Biochemist: The target is a DinB-like domain-containing protein from Verrucomicrobiales: MTPLIDANLSYLAQAERLLELLDDGAFTRSAAGFYHSTIGGHLRHCLDHYDSFITGLPDGKVDYDARMRLPELESQTASALVKTSEIREGLQQVTRDALPGTLQVKMDCGFRENDWQPSSPGRELQFLVSHTVHHFAMIGGICRELGIELEDGFGIAPSTLRHRSALSA

The starting binder is a 79-residue minibinder: SDLDDDDDDDDDDDSSSGGGGSREARRRRRRERRREKRRLLALDIVRRRHGHPENFSPSPRRVFERLLARLAAVRRRLR

The two are predicted to dock like this:
Amino acid sequence: MTPLIDANLSYLAQAERLLELLDDGAFTRSAAGFYHSTIGGHLRHCLDHYDSFITGLPDGKVDYDARMRLPELESQTASALVKTSEIREGLQQVTRDALPGTLQVKMDCGFRENDWQPSSPGRELQFLVSHTVHHFAMIGGICRELGIELEDGFGIAPSTLRHRSALSA
Amino acid sequence: SDLDDDDDDDDDDDSSSGGGGSREARRRRRRERRREKRRLLALDIVRRRHGHPENFSPSPRRVFERLLARLAAVRRRLR
């Protein structure tokens, strides 16, 4: 459990560092090579999923389809920064809490009729890593198209980052 | 659009022979000012949502303190 939470926290720390340097114009600029998606849209999507996980965890029911999709989270870097910091705090609290052994999860798979599926906190944290890696790859591509410099290792798997750090020490 | 142009270091009229070190120092300082601006705006958002910090519940208080700590680090680098 803790290594999975640390992996997700690592991505959120990368997001905070990126958000400190982007203005709202860059955050919301459409990238033609990415079907007019934006850095803000991809990040808000990730933040919504983490928020659904954290808020659903106490009741053992995580509904990813009930995301709030707040427009300021994809249009204002300061709003996204606050939300990212709130999610980091929420995930850190998960390490301190007694967790349910199982979850029920709902997520749209392309049809209107979704059903609850059995899962676990650990499985959902694995999903959140994979989901976030996908969107961070898109953010990286948009940044390259827009000429925005990214930190080394942005979107790279946390185990790879730990390995690199161990070799540097 | 209302763009903040602080991230375009190539628009500096540093013609110079003054060297890469001075230009790099100016770029670093501009990045720190952007970090400061974002942190100040984020702190304002937390205050608007949760009121006075002396009255925060524990979770908003920890978020506020994290944002303040990072702002302090940025300001040390700017001094």

Where do they meet?

Structural biologist: The binder's two helices lie against a mostly helical target surface, within the stretches Glu16 to Asp23 and Thr77 to Gln93. Every structure and outcome here is a computed prediction, not a measurement.

Biochemist: With the starting design as the baseline, what does S59K in helix 2 do?

Structural biologist: Predicted affinity falls sharply. Binder Ser59 only grazes target Glu89, yet with lysine the complex cannot be placed reliably. So faint a contact doesn't explain the loss.

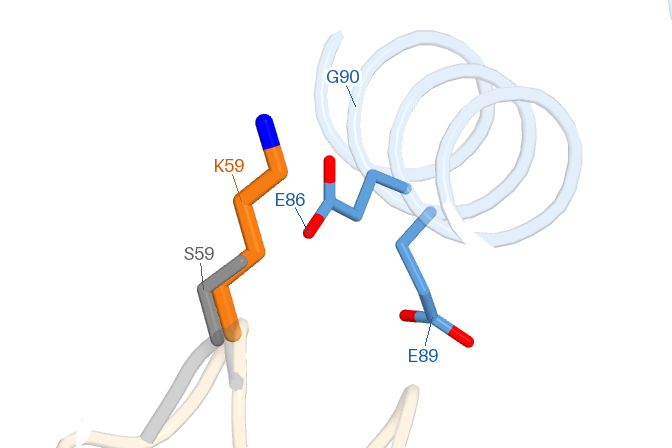
S59K near target Glu86, Glu89 and Gly90, with the old side chain gray, the new one orange and target residues blue. Only one of the repeated predictions is pictured each time, with dashes for its possible hydrogen bonds; the text goes by what most predictions agree on, which may be fewer bonds.

Biochemist: And S59T together with R62H?

Structural biologist: Predicted binding is much weaker, again without a dependable pose. In helix 2, Arg62 forms a salt bridge with target Glu89, which a shorter, mostly neutral histidine would probably lose, but the two mutations can't be separated.

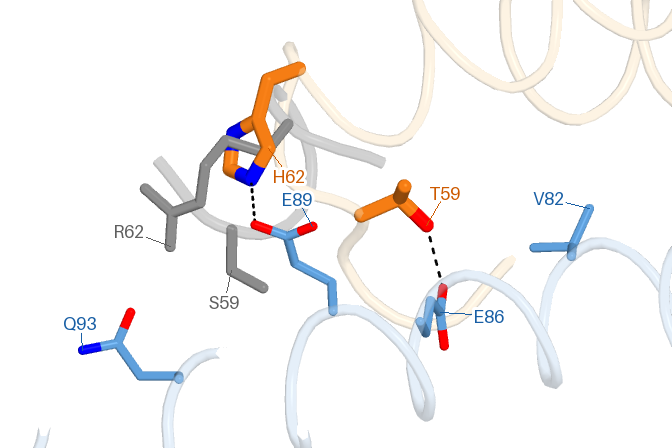
S59T and R62H near target Val82, Glu86, Glu89 and Gln93.

Biochemist: What about L41R in helix 1?

Structural biologist: It is predicted to weaken binding greatly. Both side chains rest against target Ala78, but a charged group probably suits that small nonpolar surface poorly. Binder Arg35 also loses its contact with target Leu21.

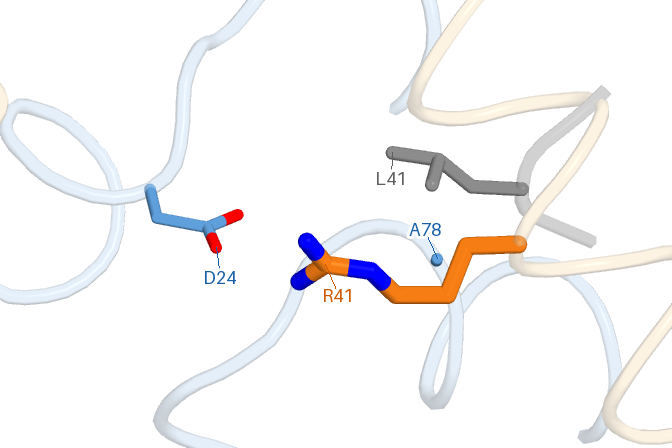
L41R beside target Asp24 and Ala78.

Biochemist: How does R49K fare, further along that helix?

Structural biologist: It is predicted to be neutral. Lysine keeps the salt bridge to target Glu86, so either positive side chain seems to serve. The baseline retains arginine.

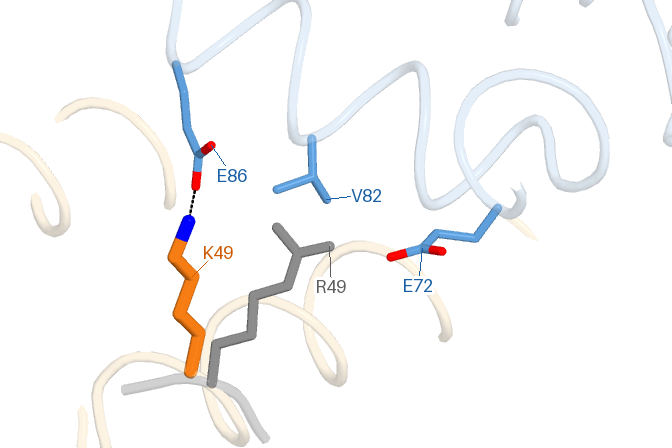
R49K with target Glu72, Val82 and Glu86.

Biochemist: And the same swap next door, R48K?

Structural biologist: Predicted affinity rises, and this variant becomes the baseline. Neither side chain touches the target consistently, so the contacts offer no explanation.

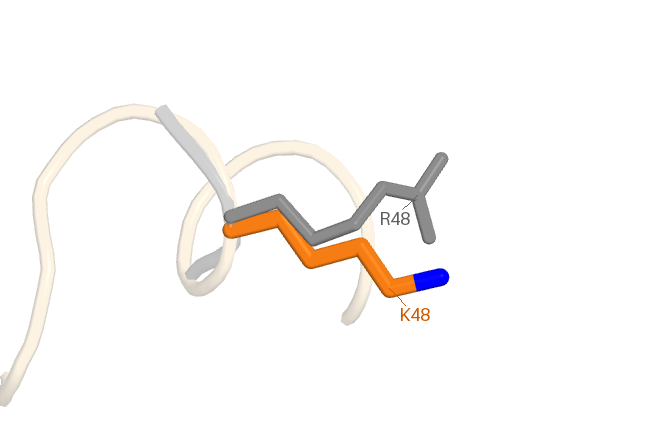
R48K, with no target residue near enough to show.

Biochemist: What happens with I45V, also in helix 1?

Structural biologist: Predicted affinity is far lower. Isoleucine spans target Ala78, Ser79 and Val82, whereas valine, one carbon smaller, reaches only Val82. Binder Arg38 also loses its hydrogen bond to target Thr77. Isoleucine's extra reach may help seat the whole helix.

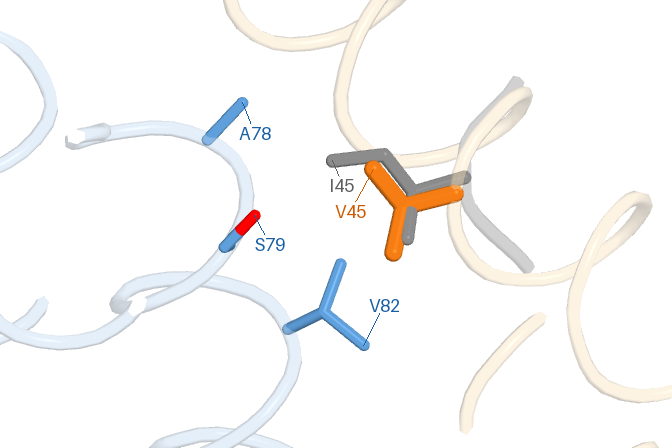
I45V against target Ala78, Ser79 and Val82.

Biochemist: How about R39K in that helix?

Structural biologist: Predicted binding is weaker. Lysine preserves the salt bridge with target Glu20 but not arginine's packing against it, and binder Arg35 loses its hold on Glu20 too. Charge alone seems insufficient here.

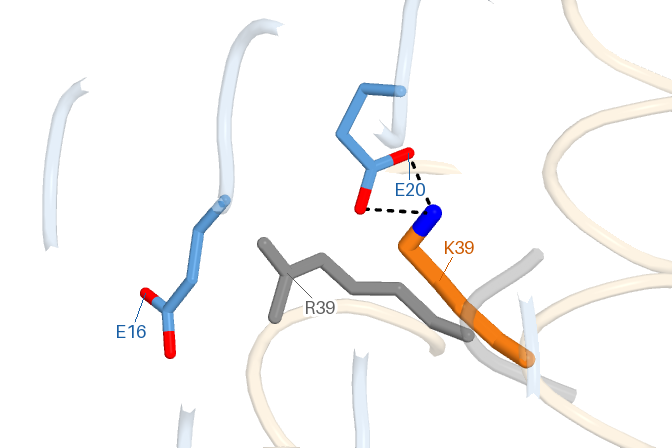
R39K near target Glu16 and Glu20.

Biochemist: What comes of pairing D11A with V46M?

Structural biologist: The pair is predicted to strengthen binding, and both join the baseline. Binder residue 11 lies in a loop, with no lasting target contact either way. In helix 1, Met46 meets target Val82 as valine did, while Arg35 loses its salt bridge to target Glu20. A longer nonpolar side chain might fit better, or one less negative charge might suit this acidic site, but neither mutation is isolated.

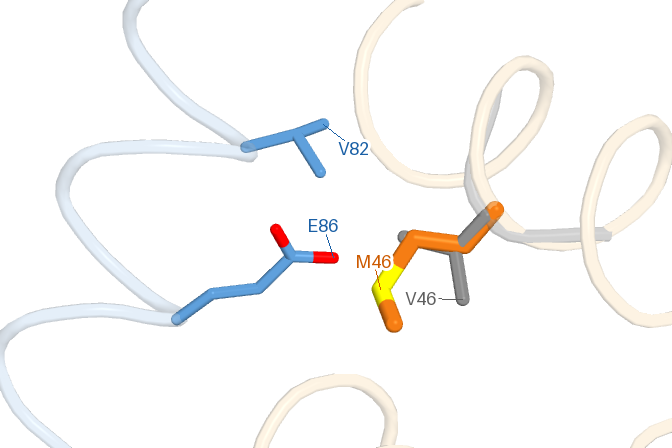
V46M beside target Val82 and Glu86.

Biochemist: What does R34N do in helix 1?

Structural biologist: It is predicted to be deleterious. Arg34 donates a hydrogen bond to the backbone of target Leu21. Asparagine, uncharged and probably too short, makes no persistent contact.

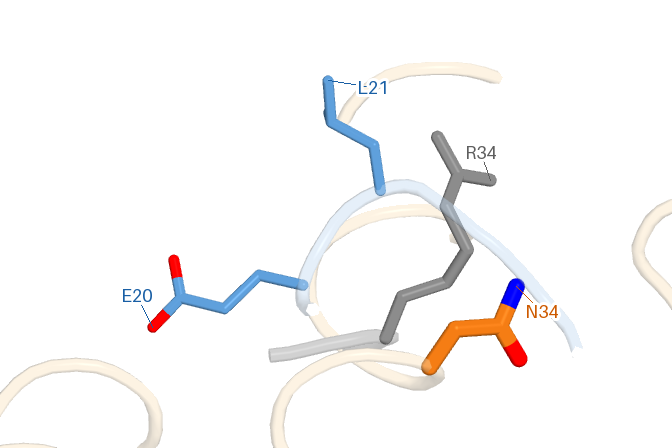
R34N near target Glu20 and Leu21.

Biochemist: And R34A combined with R70F?

Structural biologist: Predicted affinity drops steeply. Ala34 likewise lacks that hydrogen bond. In helix 2, Phe70 trades arginine's salt bridge with target Glu20 for packing against target Glu16 and Leu81. Binder Arg31 and Arg35 also leave target Leu21. Removing positive charge near glutamates could be costly, though each mutation's share is unknown.

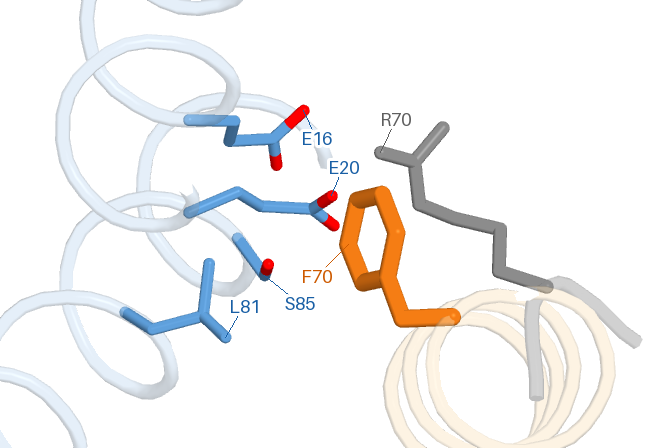
R70F among target Glu16, Glu20, Leu81 and Ser85.

Biochemist: What about R66Q in helix 2?

Structural biologist: Predicted binding is far weaker, and the binder's placement becomes uncertain. In the baseline, Arg66 pairs with target Glu16 despite the like charge of target Arg88 nearby. Glutamine cannot form that salt bridge, which may matter more than relieving the repulsion.

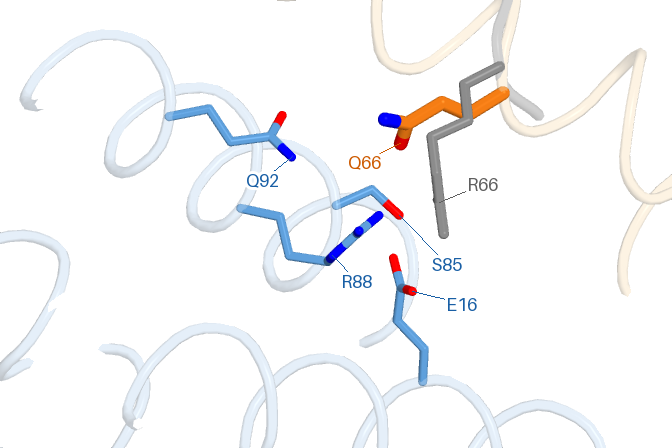
R66Q overlaid on the earlier design's pose, with target Glu16, Ser85, Arg88 and Gln92.

Biochemist: How does R62Y compare?

Structural biologist: Predicted affinity is much lower. Tyrosine still lies against target Glu89, but the salt bridge is gone. Together with the histidine variant, this suggests that binder position 62 needs positive charge.

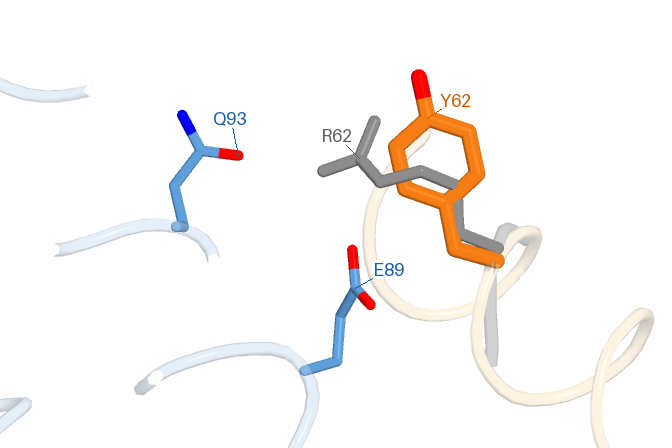
R62Y beside target Glu89 and Gln93.

Biochemist: And L67P?

Structural biologist: It is predicted to be strongly deleterious, and no trustworthy pose emerges. Binder Leu67 only brushes target Ser85. Proline lacks the backbone NH that a helix uses for hydrogen bonding, so distortion of helix 2 is the likelier cause.

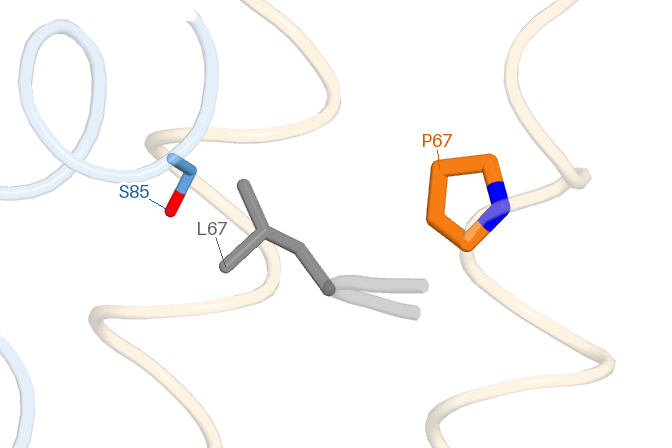
L67P overlaid on the earlier design's pose, with target Ser85.

Biochemist: What does R38K do in helix 1?

Structural biologist: Predicted affinity is higher, so it enters the baseline. Arginine touches target Glu20 and hydrogen-bonds to target Thr77 and the Leu22 backbone. Lysine keeps all this, adds a hydrogen bond to the target's Leu19 backbone, and nestles against Thr77 and Ala78. Its compact ammonium group probably fits among those oxygens better than arginine's broad, flat tip.

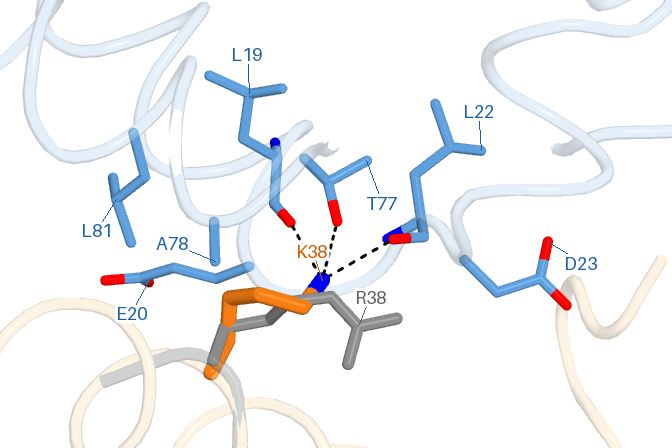
R38K amid target Leu19, Glu20, Leu22, Asp23, Thr77, Ala78 and Leu81.

Biochemist: What about R79Q, at the binder's C-terminus?

Structural biologist: Predicted binding is essentially unchanged, and the baseline stands. Neither residue engages the target steadily.

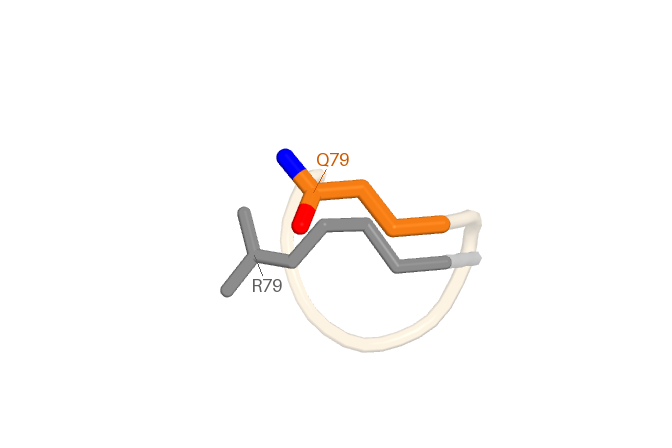
R79Q, with no target residue in range.

Biochemist: And G21Y in helix 1?

Structural biologist: It is predicted to be neutral and isn't kept. Neither glycine nor tyrosine settles against the target. Binder Arg34 loses its hydrogen bond to target Leu21, so that bond alone may not explain the results at position 34.

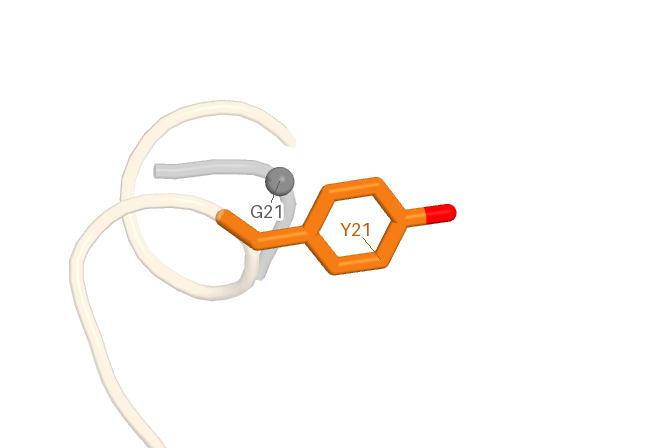
G21Y, with no target residue close enough to draw.

Biochemist: How does R31N fare in the same helix?

Structural biologist: Predicted affinity holds about level, so arginine stays. Asparagine also contacts target Leu21, which suggests that charge is dispensable here. The hydrogen bond from binder Arg34 again disappears without evident cost.

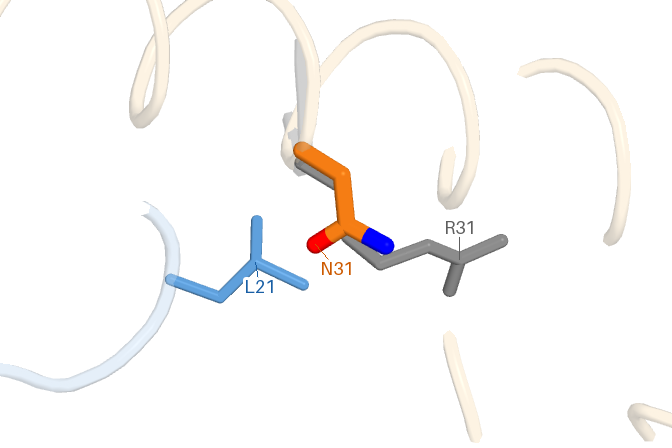
R31N beside target Leu21.

Biochemist: Which design is best overall?

Structural biologist: The one carrying D11A, R38K, V46M and R48K. Its predicted binding is far stronger than the starting design's, and its interface is modelled with confidence.

Its sequence is: SDLDDDDDDDADDDSSSGGGGSREARRRRRRERRREKKRLLALDIMRKRHGHPENFSPSPRRVFERLLARLAAVRRRLR

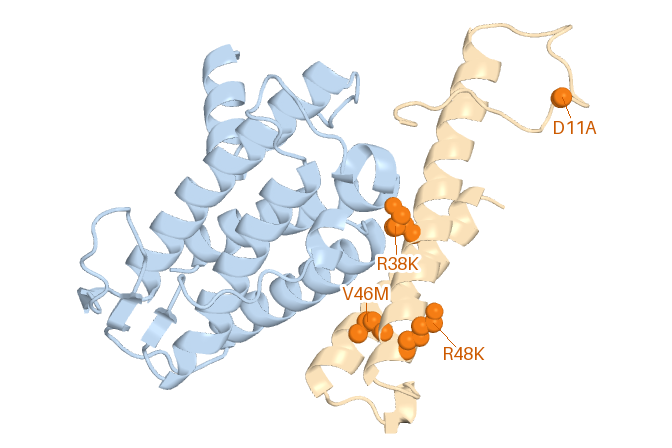
The final complex, with the target pale blue, the binder pale orange and side chains that differ from the start as orange spheres.

Biochemist: So what does this target want from a binder?

Structural biologist: The predictions favor a nonpolar core bordered by positive charges. In helix 1, Leu41, Ala42, Ile45 and Met46 cover target Ala78, Ser79, Leu81 and Val82, while Val63 in helix 2 lies over target Ser85, Glu86 and Glu89. Lysine is preferred at binder position 38, where it reaches target Thr77 and the backbone of Leu19 and Leu22.

Around that core, the predictions favor arginine at binder position 39 for target Glu20, at 62 for Glu89 and at 66 for Glu16. Arg34, by target Leu21, is worth keeping, as is Arg70, by target Glu20, though the evidence for Arg70 comes from a double mutation. Lys48 is favored for no visible reason, and binder positions 21, 31, 49 and 79 tolerate the substitutions tried.

They argue against arginine at binder position 41, a smaller side chain at 45, lysine at 39 or 59, uncharged residues at 34, 62 or 66, and proline within helix 2.